The target was a winged helix-turn-helix domain-containing protein from Enterobacter, possibly a single domain of it: MLNTIAIGTSLTLDVQTRELTWTDTQESVTLPQSAYLCLAALAEAQGEVLSQEQLMEIGWRSAGVEVIDDSVRVMITKLRRAFAQLDLQEAITLIAVTRSGYRLLVREASSELPPPAQDEPAVPDVPPVAAHAPARDCRF

The starting design was a 73-residue minibinder: SPEAQDARDEREDMEYLMRAGWLLRRMQRLAREGEAGSAFGRVLARLYEIFLNVYMERRMRLRRRRAARAAAQ

The predicted pose of the binder on its target:
């Protein structure tokens, strides 16, 4: 409870053990400290962009660790590998925003059962009712 | 043994508290130096709250462990 950061509805990050866990399978991976801190920050940013400098501050300097120009890119690669190890590369994406930094996009796995609608209920003759609300469009 | 496990648990709590305390101080400094109302400032405030809660829980756990040991002496 107080020991975890929720990332979407299916992922938790344990702030004491640095374990990233997919709650559906209970599979987990332990993150290096810088990756852990940066992921926590990106998750708490709720989709907003954090700059490379901000990530360097939270992931390295706040922990008393040296940081170099490539450190953030390497850390992002490590996070992407961790997501792939948990088979989450489709559900969680680190988006590089040119000249601005990075943001975290979380797609809910349960939304991959899109409302049964686009998979062919009794649809009116109107094209699929795309309230502009299918904003997430995980389609799938 | 229970005594060895208890000593190991105490050492782990002490090490965590030292690292977390340092991190909390650094996050607080970053928040003070940053732009008020910024996304980064909100992130720092939220992380500070989360880590402070864990810090306090670990500190209380350590104190309870020490009190229980003293009572068993």
């Amino acid at each position: 409870m107080l020991n975890t950061i929720a990332i979407g509805t299916s992922l938790t990050l344990d702030v004491q053990t640095r374990e990233l866990t997919w709650t559906d399978t209970q599979e987990s991976v332990t993150l290096p400290q810088s990756a852990y801190l940066c992921l926590a920050a990106l998750a708490e940013a709720q989709g907003e962009v954090l700059s490379q400098e901000q990530l360097m501050e939270i992931g390295w300097r706040s922990a008393g660790v040296e940081v170099i120009d490539d450190s953030v890119r390497v850390m992002i690669t490590k996070l992407r590998r961790a997501f792939a190890q948990l088979d989450l590369q489709e559900a969680i994406t680190l988006i590089a925003v040119t000249r601005s930094g990075y943001r975290l996009l979380v797609r809910e796995a349960s939304s991959e059962l899109p409302p049964p609608a686009q998979d062919e209920p009794a649809v009116p003759d109107v094209p699929p009712v795309a309230a502009h609300a299918p904003a997430r469009d995980c389609r799938f | 043994s229970p005594e060895a496990q208890d000593a190991r648990d105490e050492r782990e709590d002490m090490e965590y508290l030292m690292r977390a305390g340092w991190l909390l101080r650094r996050m607080q400094r970053l928040a003070r130096e940053g732009e008020a109302g910024s996304a980064f400032g909100r992130v720092l405030a939220r992380l500070y709250e989360i880590f402070l809660n864990v810090y306090m829980e670990r500190r209380m756990r350590l104190r309870r462990r020490r009190a229980a040991r003293a009572a068993a002496q």

The site was largely helical, with nonpolar target residues such as Y36, L37, A40, A41 and I58 alongside polar E44, Q54, E57 and S62. The binder's first helix lay against the target stretch from E57 to G64. Its second ran from target E48 and Q54, across the nonpolar patch, to N3, V15 and Q16. All structures and changes in binding described here were computed, and none was measured experimentally.

Mutations always refer to the binder. Each round was compared with the working design, the best found up to that point.

## Round 1: F40S/V54Q

With F40S/V54Q, predicted affinity was lower. Both mutations in the second helix traded nonpolar packing for hydrogen bonding. Binder F40 had rested on target Q54, to which serine now formed a hydrogen bond. Binder V54 had packed against target N3, V15 and Q16, whereas glutamine bonded to N3 and packed only on V15. The binder also shifted, loosening contacts with target S62. The new bonds apparently did not repay the lost packing, and the pair was discarded.

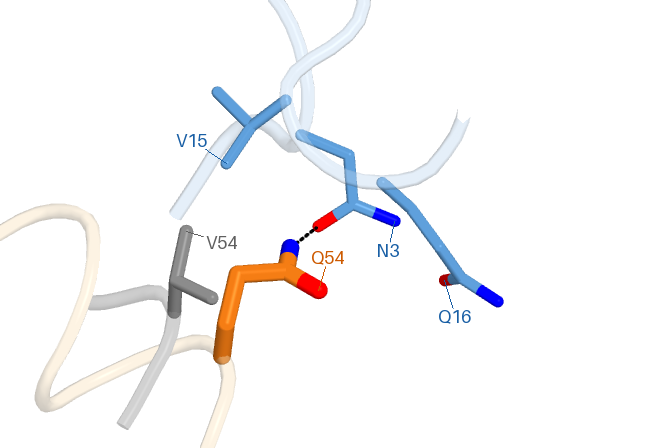
V54Q near target N3, V15 and Q16, with the old binder laid onto the new pose, the old side chain in gray, the new in orange and target residues in blue. Each close-up shows one of several predicted models, with close polar atoms joined by dashes; the description keeps to bonds found in a majority of the models.

## Round 2: F40N

F40N was expected to reduce affinity sharply. Phenylalanine had packed against target Q54, but with asparagine the binder could not be placed reliably, so no new contacts could be read. A small, polar amide was probably a poor substitute for the ring's broad surface. F40 stayed.

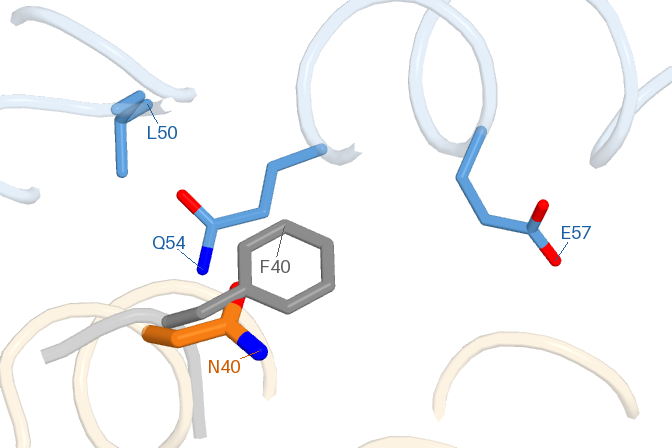
F40N with target L50, Q54 and E57.

## Round 3: L23F/N53R

The modelled interface improved with L23F/N53R. In the first helix, L23 had packed on target S62, and the larger phenylalanine reached L37 as well. In the second, N53 had grazed target L2, and arginine only brushed L2 and N3. Added nonpolar contact at position 23 was a plausible explanation, but the mutations were not tested separately. Both entered the working design.

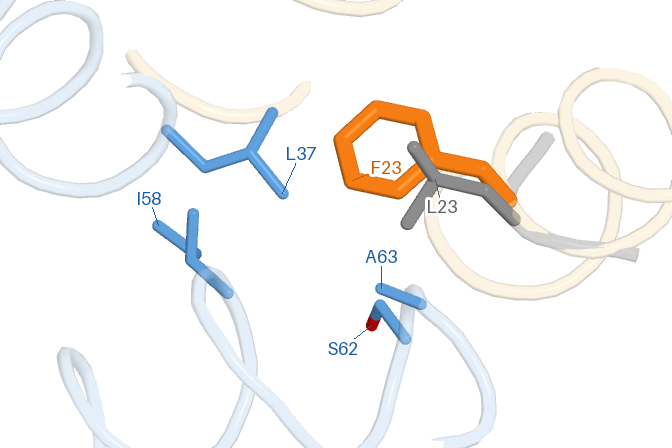
L23F with target L37, I58, S62 and A63, the old binder laid onto the new pose.

## Round 4: F23A

Predicted affinity was much lower after F23A. Where the ring had spanned target L37 and S62, alanine's methyl group scarcely reached S62. Binder R26 gained a contact with target R61, but this evidently could not replace the missing bulk. F23 was retained.

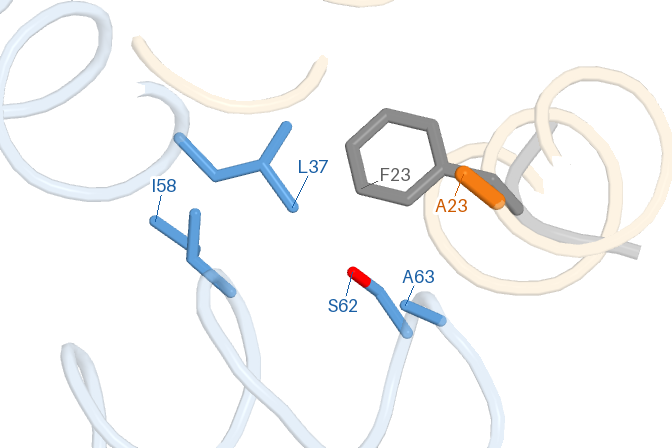
F23A with target L37, I58, S62 and A63.

## Round 5: R46Y/F51W

R46Y/F51W made the modelled interface deteriorate severely. Binder R46 had formed a salt bridge with target E44, and F51 had packed against target V15, Y36 and L37. The variant had no dependable binding pose. Tyrosine removed a complementary charge and tryptophan may have crowded the site, but their effects could not be separated. Neither was kept.

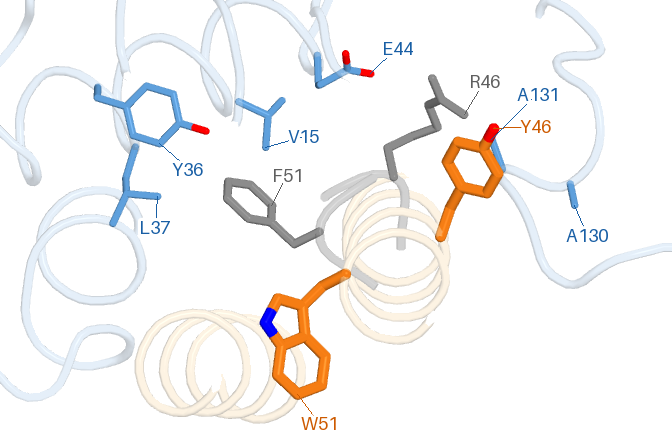
F51W and R46Y with target V15, Y36, L37, E44, A130 and A131, the variant laid onto the earlier design's pose.

## Round 6: F23N/F40I

The F23N/F40I pair was expected to reduce affinity greatly. It removed the rings that had packed on target L37 and S62 (from position 23) and Q54 and I58 (from position 40), and no trustworthy pose emerged. Isoleucine remained nonpolar, but its own merit could not be judged alongside F23N. Both phenylalanines stayed.

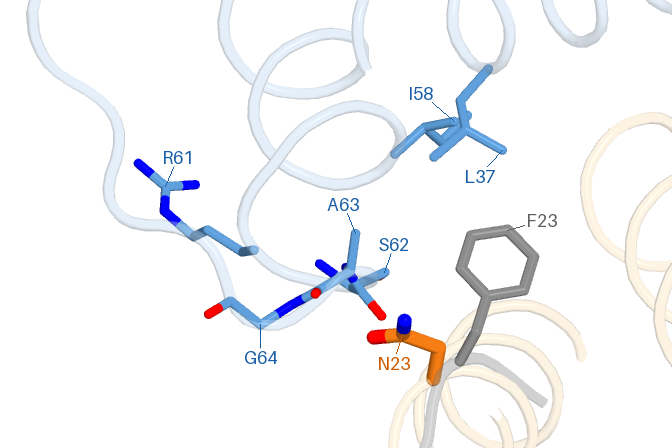
F23N with target L37, I58, R61, S62, A63 and G64, the variant laid onto the earlier design's pose.

## Round 7: L30R/R53Y

For L30R/R53Y, predicted affinity was far lower. Binder L30, in the first helix, had packed on target E57, and arginine kept that contact while adding a salt bridge. Tyrosine at 53 settled against target L2, which arginine had only skimmed. These seemingly favorable contacts did not explain the loss, and the pair was dropped.

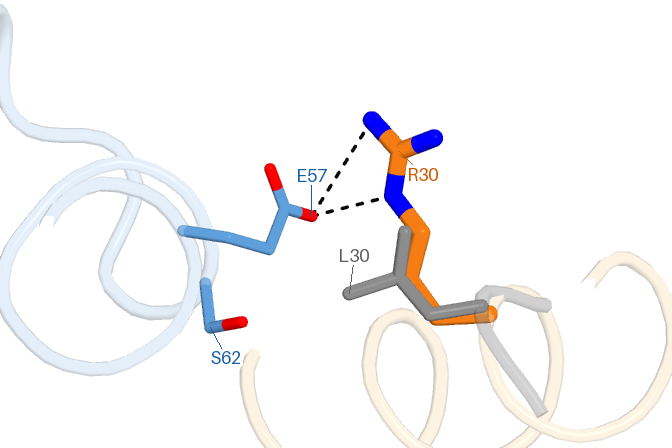
L30R with target E57 and S62.

## Round 8: G21Q

G21Q was expected to enhance affinity. Neither residue at this first-helix position made steady contact with the target, but neighboring contacts rearranged. Binder Y16, R19 and W22 gained packing on target Q16, S62 and E57, respectively, while binder F23 lost L37, R26 lost S62 and L30 lost E57. Glutamine favors helices more than glycine does, so it may have acted indirectly by steadying the helix. Q21 joined the working design.

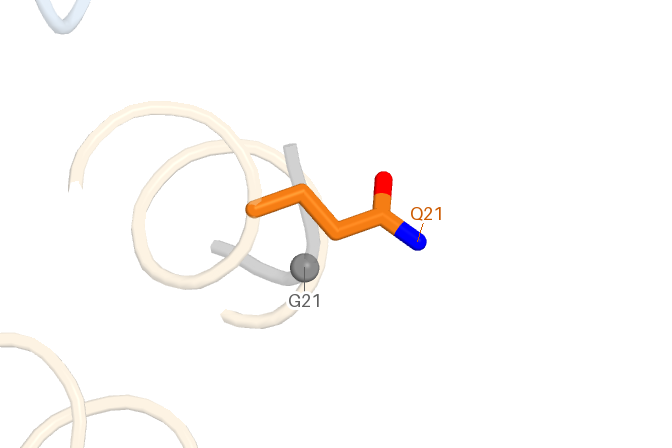
G21Q, with the old binder laid onto the new pose and no target residue close enough to draw.

## Round 9: F23Q/R58K

The modelled interface deteriorated markedly with F23Q/R58K. Binder F23 had by now been packing on target I58 and S62; glutamine hydrogen-bonded to S62 but lost I58. In the second helix, R58 had packed on and hydrogen-bonded to target Q16, which the shorter lysine hardly reached. Binder W22 also lost its bond to the backbone of target R61, although R26 gained one. Either mutation could have been responsible, and both were rejected.

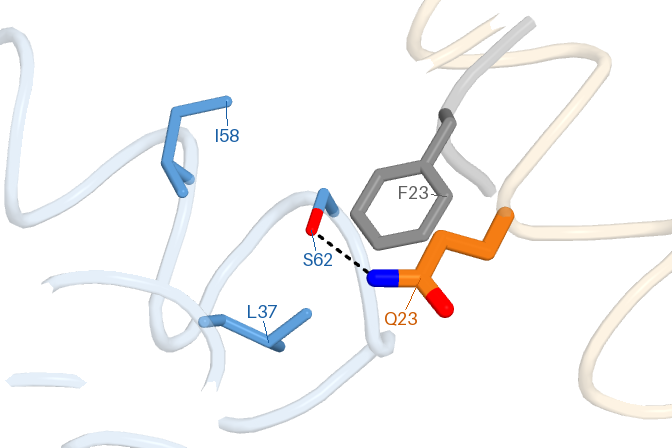
F23Q with target L37, I58 and S62, the old binder laid onto the new pose.

## Round 10: W22F

W22F left predicted affinity essentially unchanged. Tryptophan had packed against target E57, R61 and S62 and donated a hydrogen bond to the R61 backbone. Phenylalanine preserved the packing without the bond, suggesting that the aromatic surface mattered more. The working design kept W22.

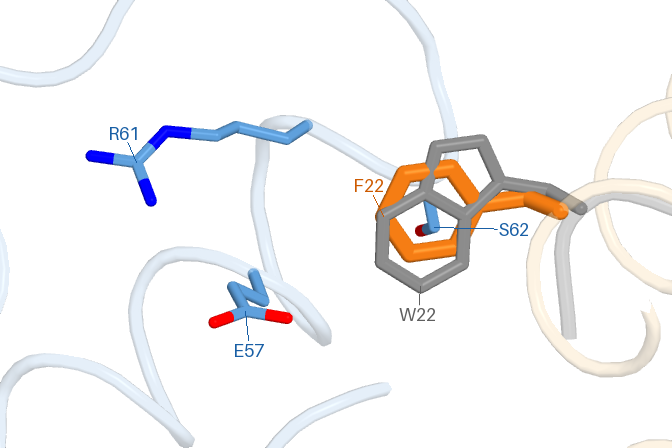
W22F with target E57, R61 and S62.

## Round 11: F51H

After F51H, the modelled interface was about as good as before. The smaller, more polar ring gave up packing on target V15 and L37, but stayed against Y36 and formed a hydrogen bond to it. Gain and loss seemed to balance, and the mutation was not adopted in this round.

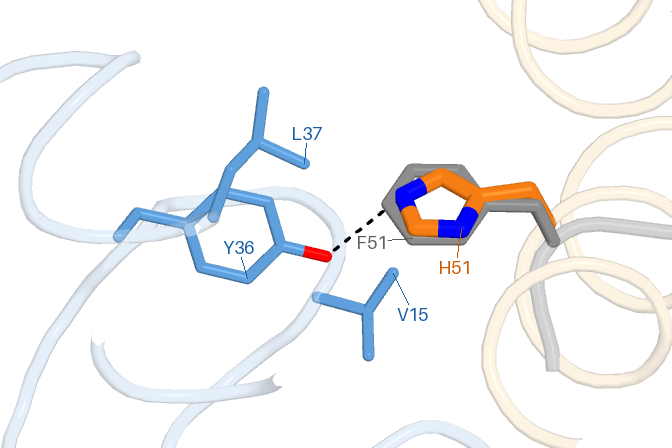
F51H with target V15, Y36 and L37.

## Round 12: R19L/F51H

Predicted affinity was higher with R19L/F51H. In the first helix, R19 had packed on target S62 and A63; leucine kept both and added L37. H51 again exchanged packing on target V15 and L37 for a hydrogen bond to Y36. Because F51H alone had been neutral, the gain probably came from leucine, whose nonpolar side chain suited L37 and may have covered what histidine vacated. Both mutations were carried forward.

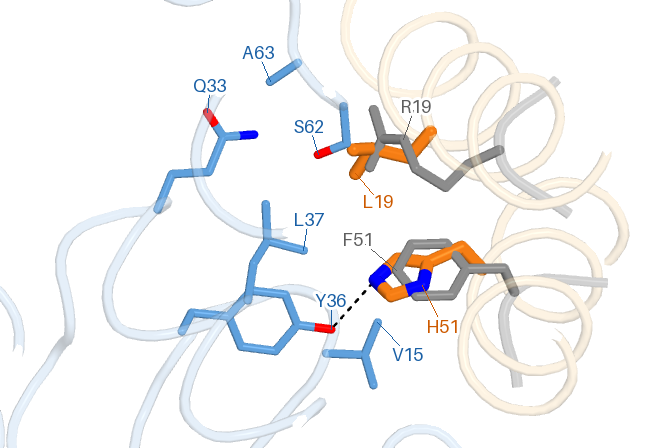
R19L and F51H with target V15, Q33, Y36, L37, S62 and A63.

## Round 13: R61V

R61V had little effect on predicted affinity. Binder R61, late in the second helix, had only glanced off target Q16, and valine made no lasting contact. Binder Y16 lost its hydrogen bond to the Q16 backbone at no evident cost. The position appeared peripheral, and arginine remained.

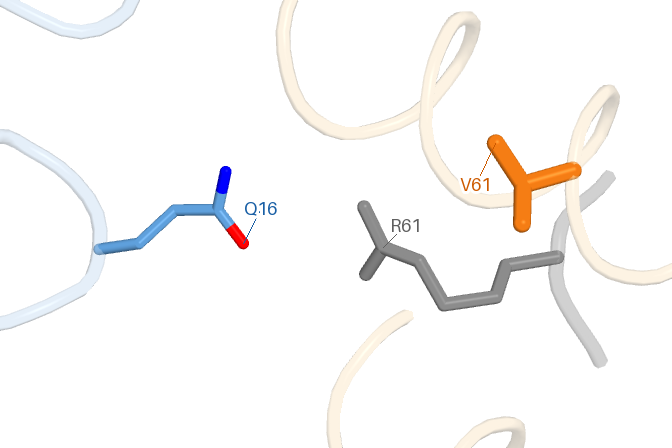
R61V near target Q16.

## Round 14: M18Y/I50L

With M18Y/I50L, the modelled interface neither improved nor deteriorated appreciably. Position 18 had no steady target contact with either side chain. Leucine at 50 packed on target I5 and V15 just as isoleucine had, consistent with a nonpolar patch that accepted either shape. The pair was not taken up.

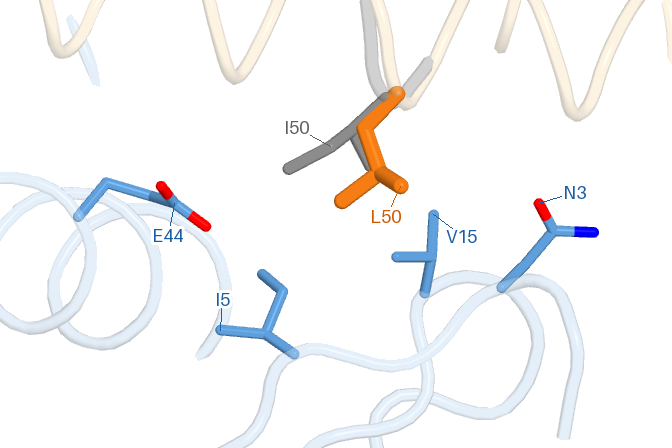
I50L with target N3, I5, V15 and E44.

## Round 15: E15R/R42K

E15R/R42K was expected to leave affinity much the same. Binder E15 had made no steady contact, whereas arginine reached target Q33 with a hydrogen bond. Lysine at 42 lost arginine's faint contacts with target A45 and E48. These exchanges at the margins brought no net benefit and were set aside.

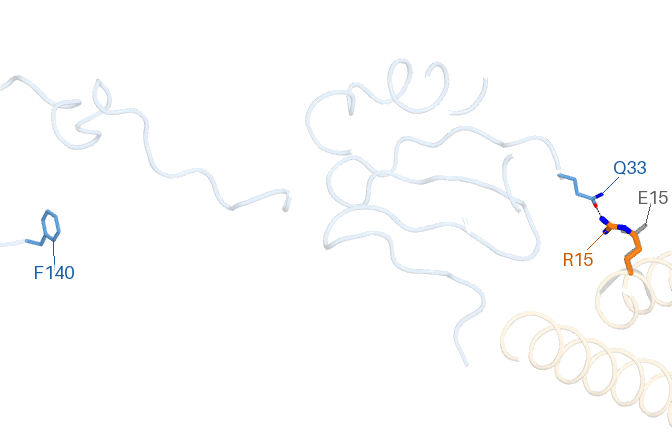
E15R with target Q33 and F140.

## Round 16: W22F/A31R

Predicted affinity barely moved with W22F/A31R. Phenylalanine again preserved packing on target E57, R61 and S62 while giving up the backbone hydrogen bond. Neither alanine nor arginine at position 31 engaged the target consistently. The working design stood.

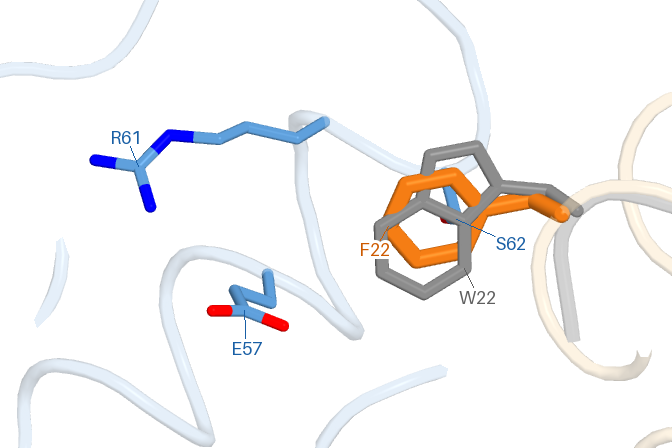
W22F with target E57, R61 and S62.

## Round 17: L47M/V54F

L47M/V54F gave a modelled interface of similar quality. Like leucine, methionine at 47 packed on target A40 and A41, but it touched L37 in place of I58. Phenylalanine at 54 kept valine's contacts with target V15 and Q16 and added N3. Elsewhere, binder Y16 lost target Q16 and binder R29 lost a salt bridge to target E57. The alternative nonpolar side chains seemed to be accommodated, but were not kept.

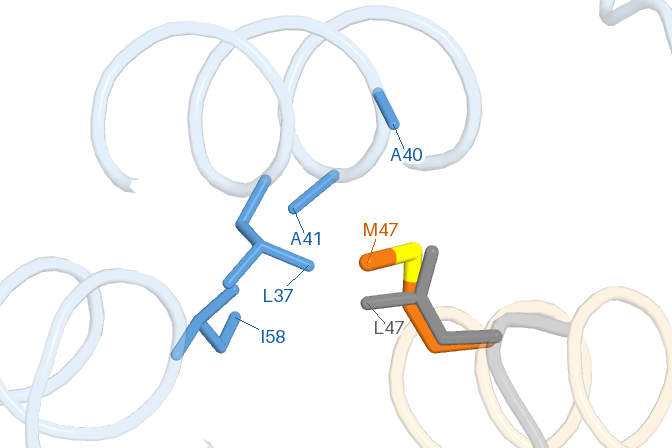
L47M with target L37, A40, A41 and I58.

## Round 18: W22Y/R61S

For W22Y/R61S, predicted affinity was roughly level. Tyrosine reproduced tryptophan's packing on target E57, R61 and S62 without the backbone hydrogen bond, again suggesting that an aromatic ring sufficed. Serine at binder position 61 lost only a marginal contact with target Q16. Neither mutation was adopted.

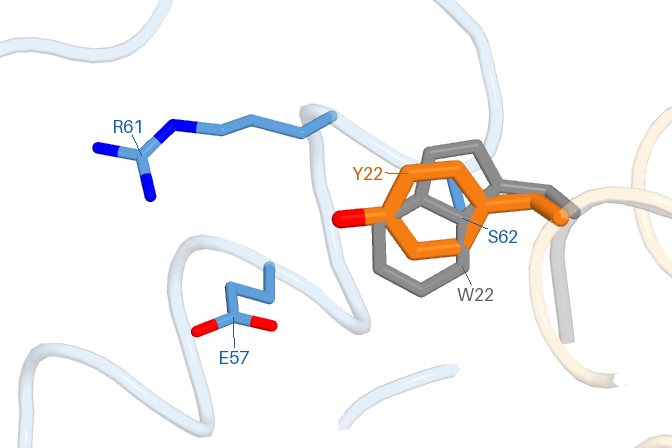
W22Y with target E57, R61 and S62.

## The final design

The best design overall came from round 12 and carried R19L/G21Q/L23F/F51H/N53R. Its interface was modelled with confidence, and its predicted affinity was far higher than that of the starting design.

Final sequence: SPEAQDARDEREDMEYLMLAQWFLRRMQRLAREGEAGSAFGRVLARLYEIHLRVYMERRMRLRRRRAARAAAQ

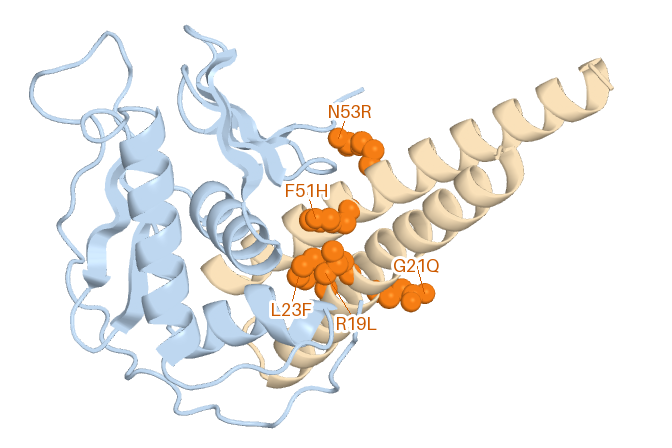
The whole final complex, with the target in pale blue, the binder in pale orange and side chains that differ from the start as orange spheres.

## What the target wants

The predictions favored nonpolar bulk against target L37, Q54, I58 and S62, supplied by binder L19, F23 and F40. Every variant that replaced either phenylalanine fared worse, and F23A and F40N were each very costly alone. In the first helix, they also favored glutamine over glycine at 21 and accepted tryptophan, phenylalanine or tyrosine at 22.

Along the second helix, binder V43, L47, I50 and V54 covered target A40, A41, A45, I5 and V15, and the nonpolar replacements tried at 47, 50 and 54 were tolerated. Position 51 accepted phenylalanine or histidine against target Y36. The favored design also kept binder R46 paired with target E44 and binder R58 bonded to target Q16, though these arginines were only ever replaced alongside another mutation. Its R26 and R29 formed salt bridges with target E57.

The predictions argued against small or polar residues at binder positions 23 and 40, and against the pairs R46Y/F51W and L30R/R53Y. They gave no reason to trade broad packing for a new hydrogen bond, or to expect that an added salt bridge would by itself ensure a better interface.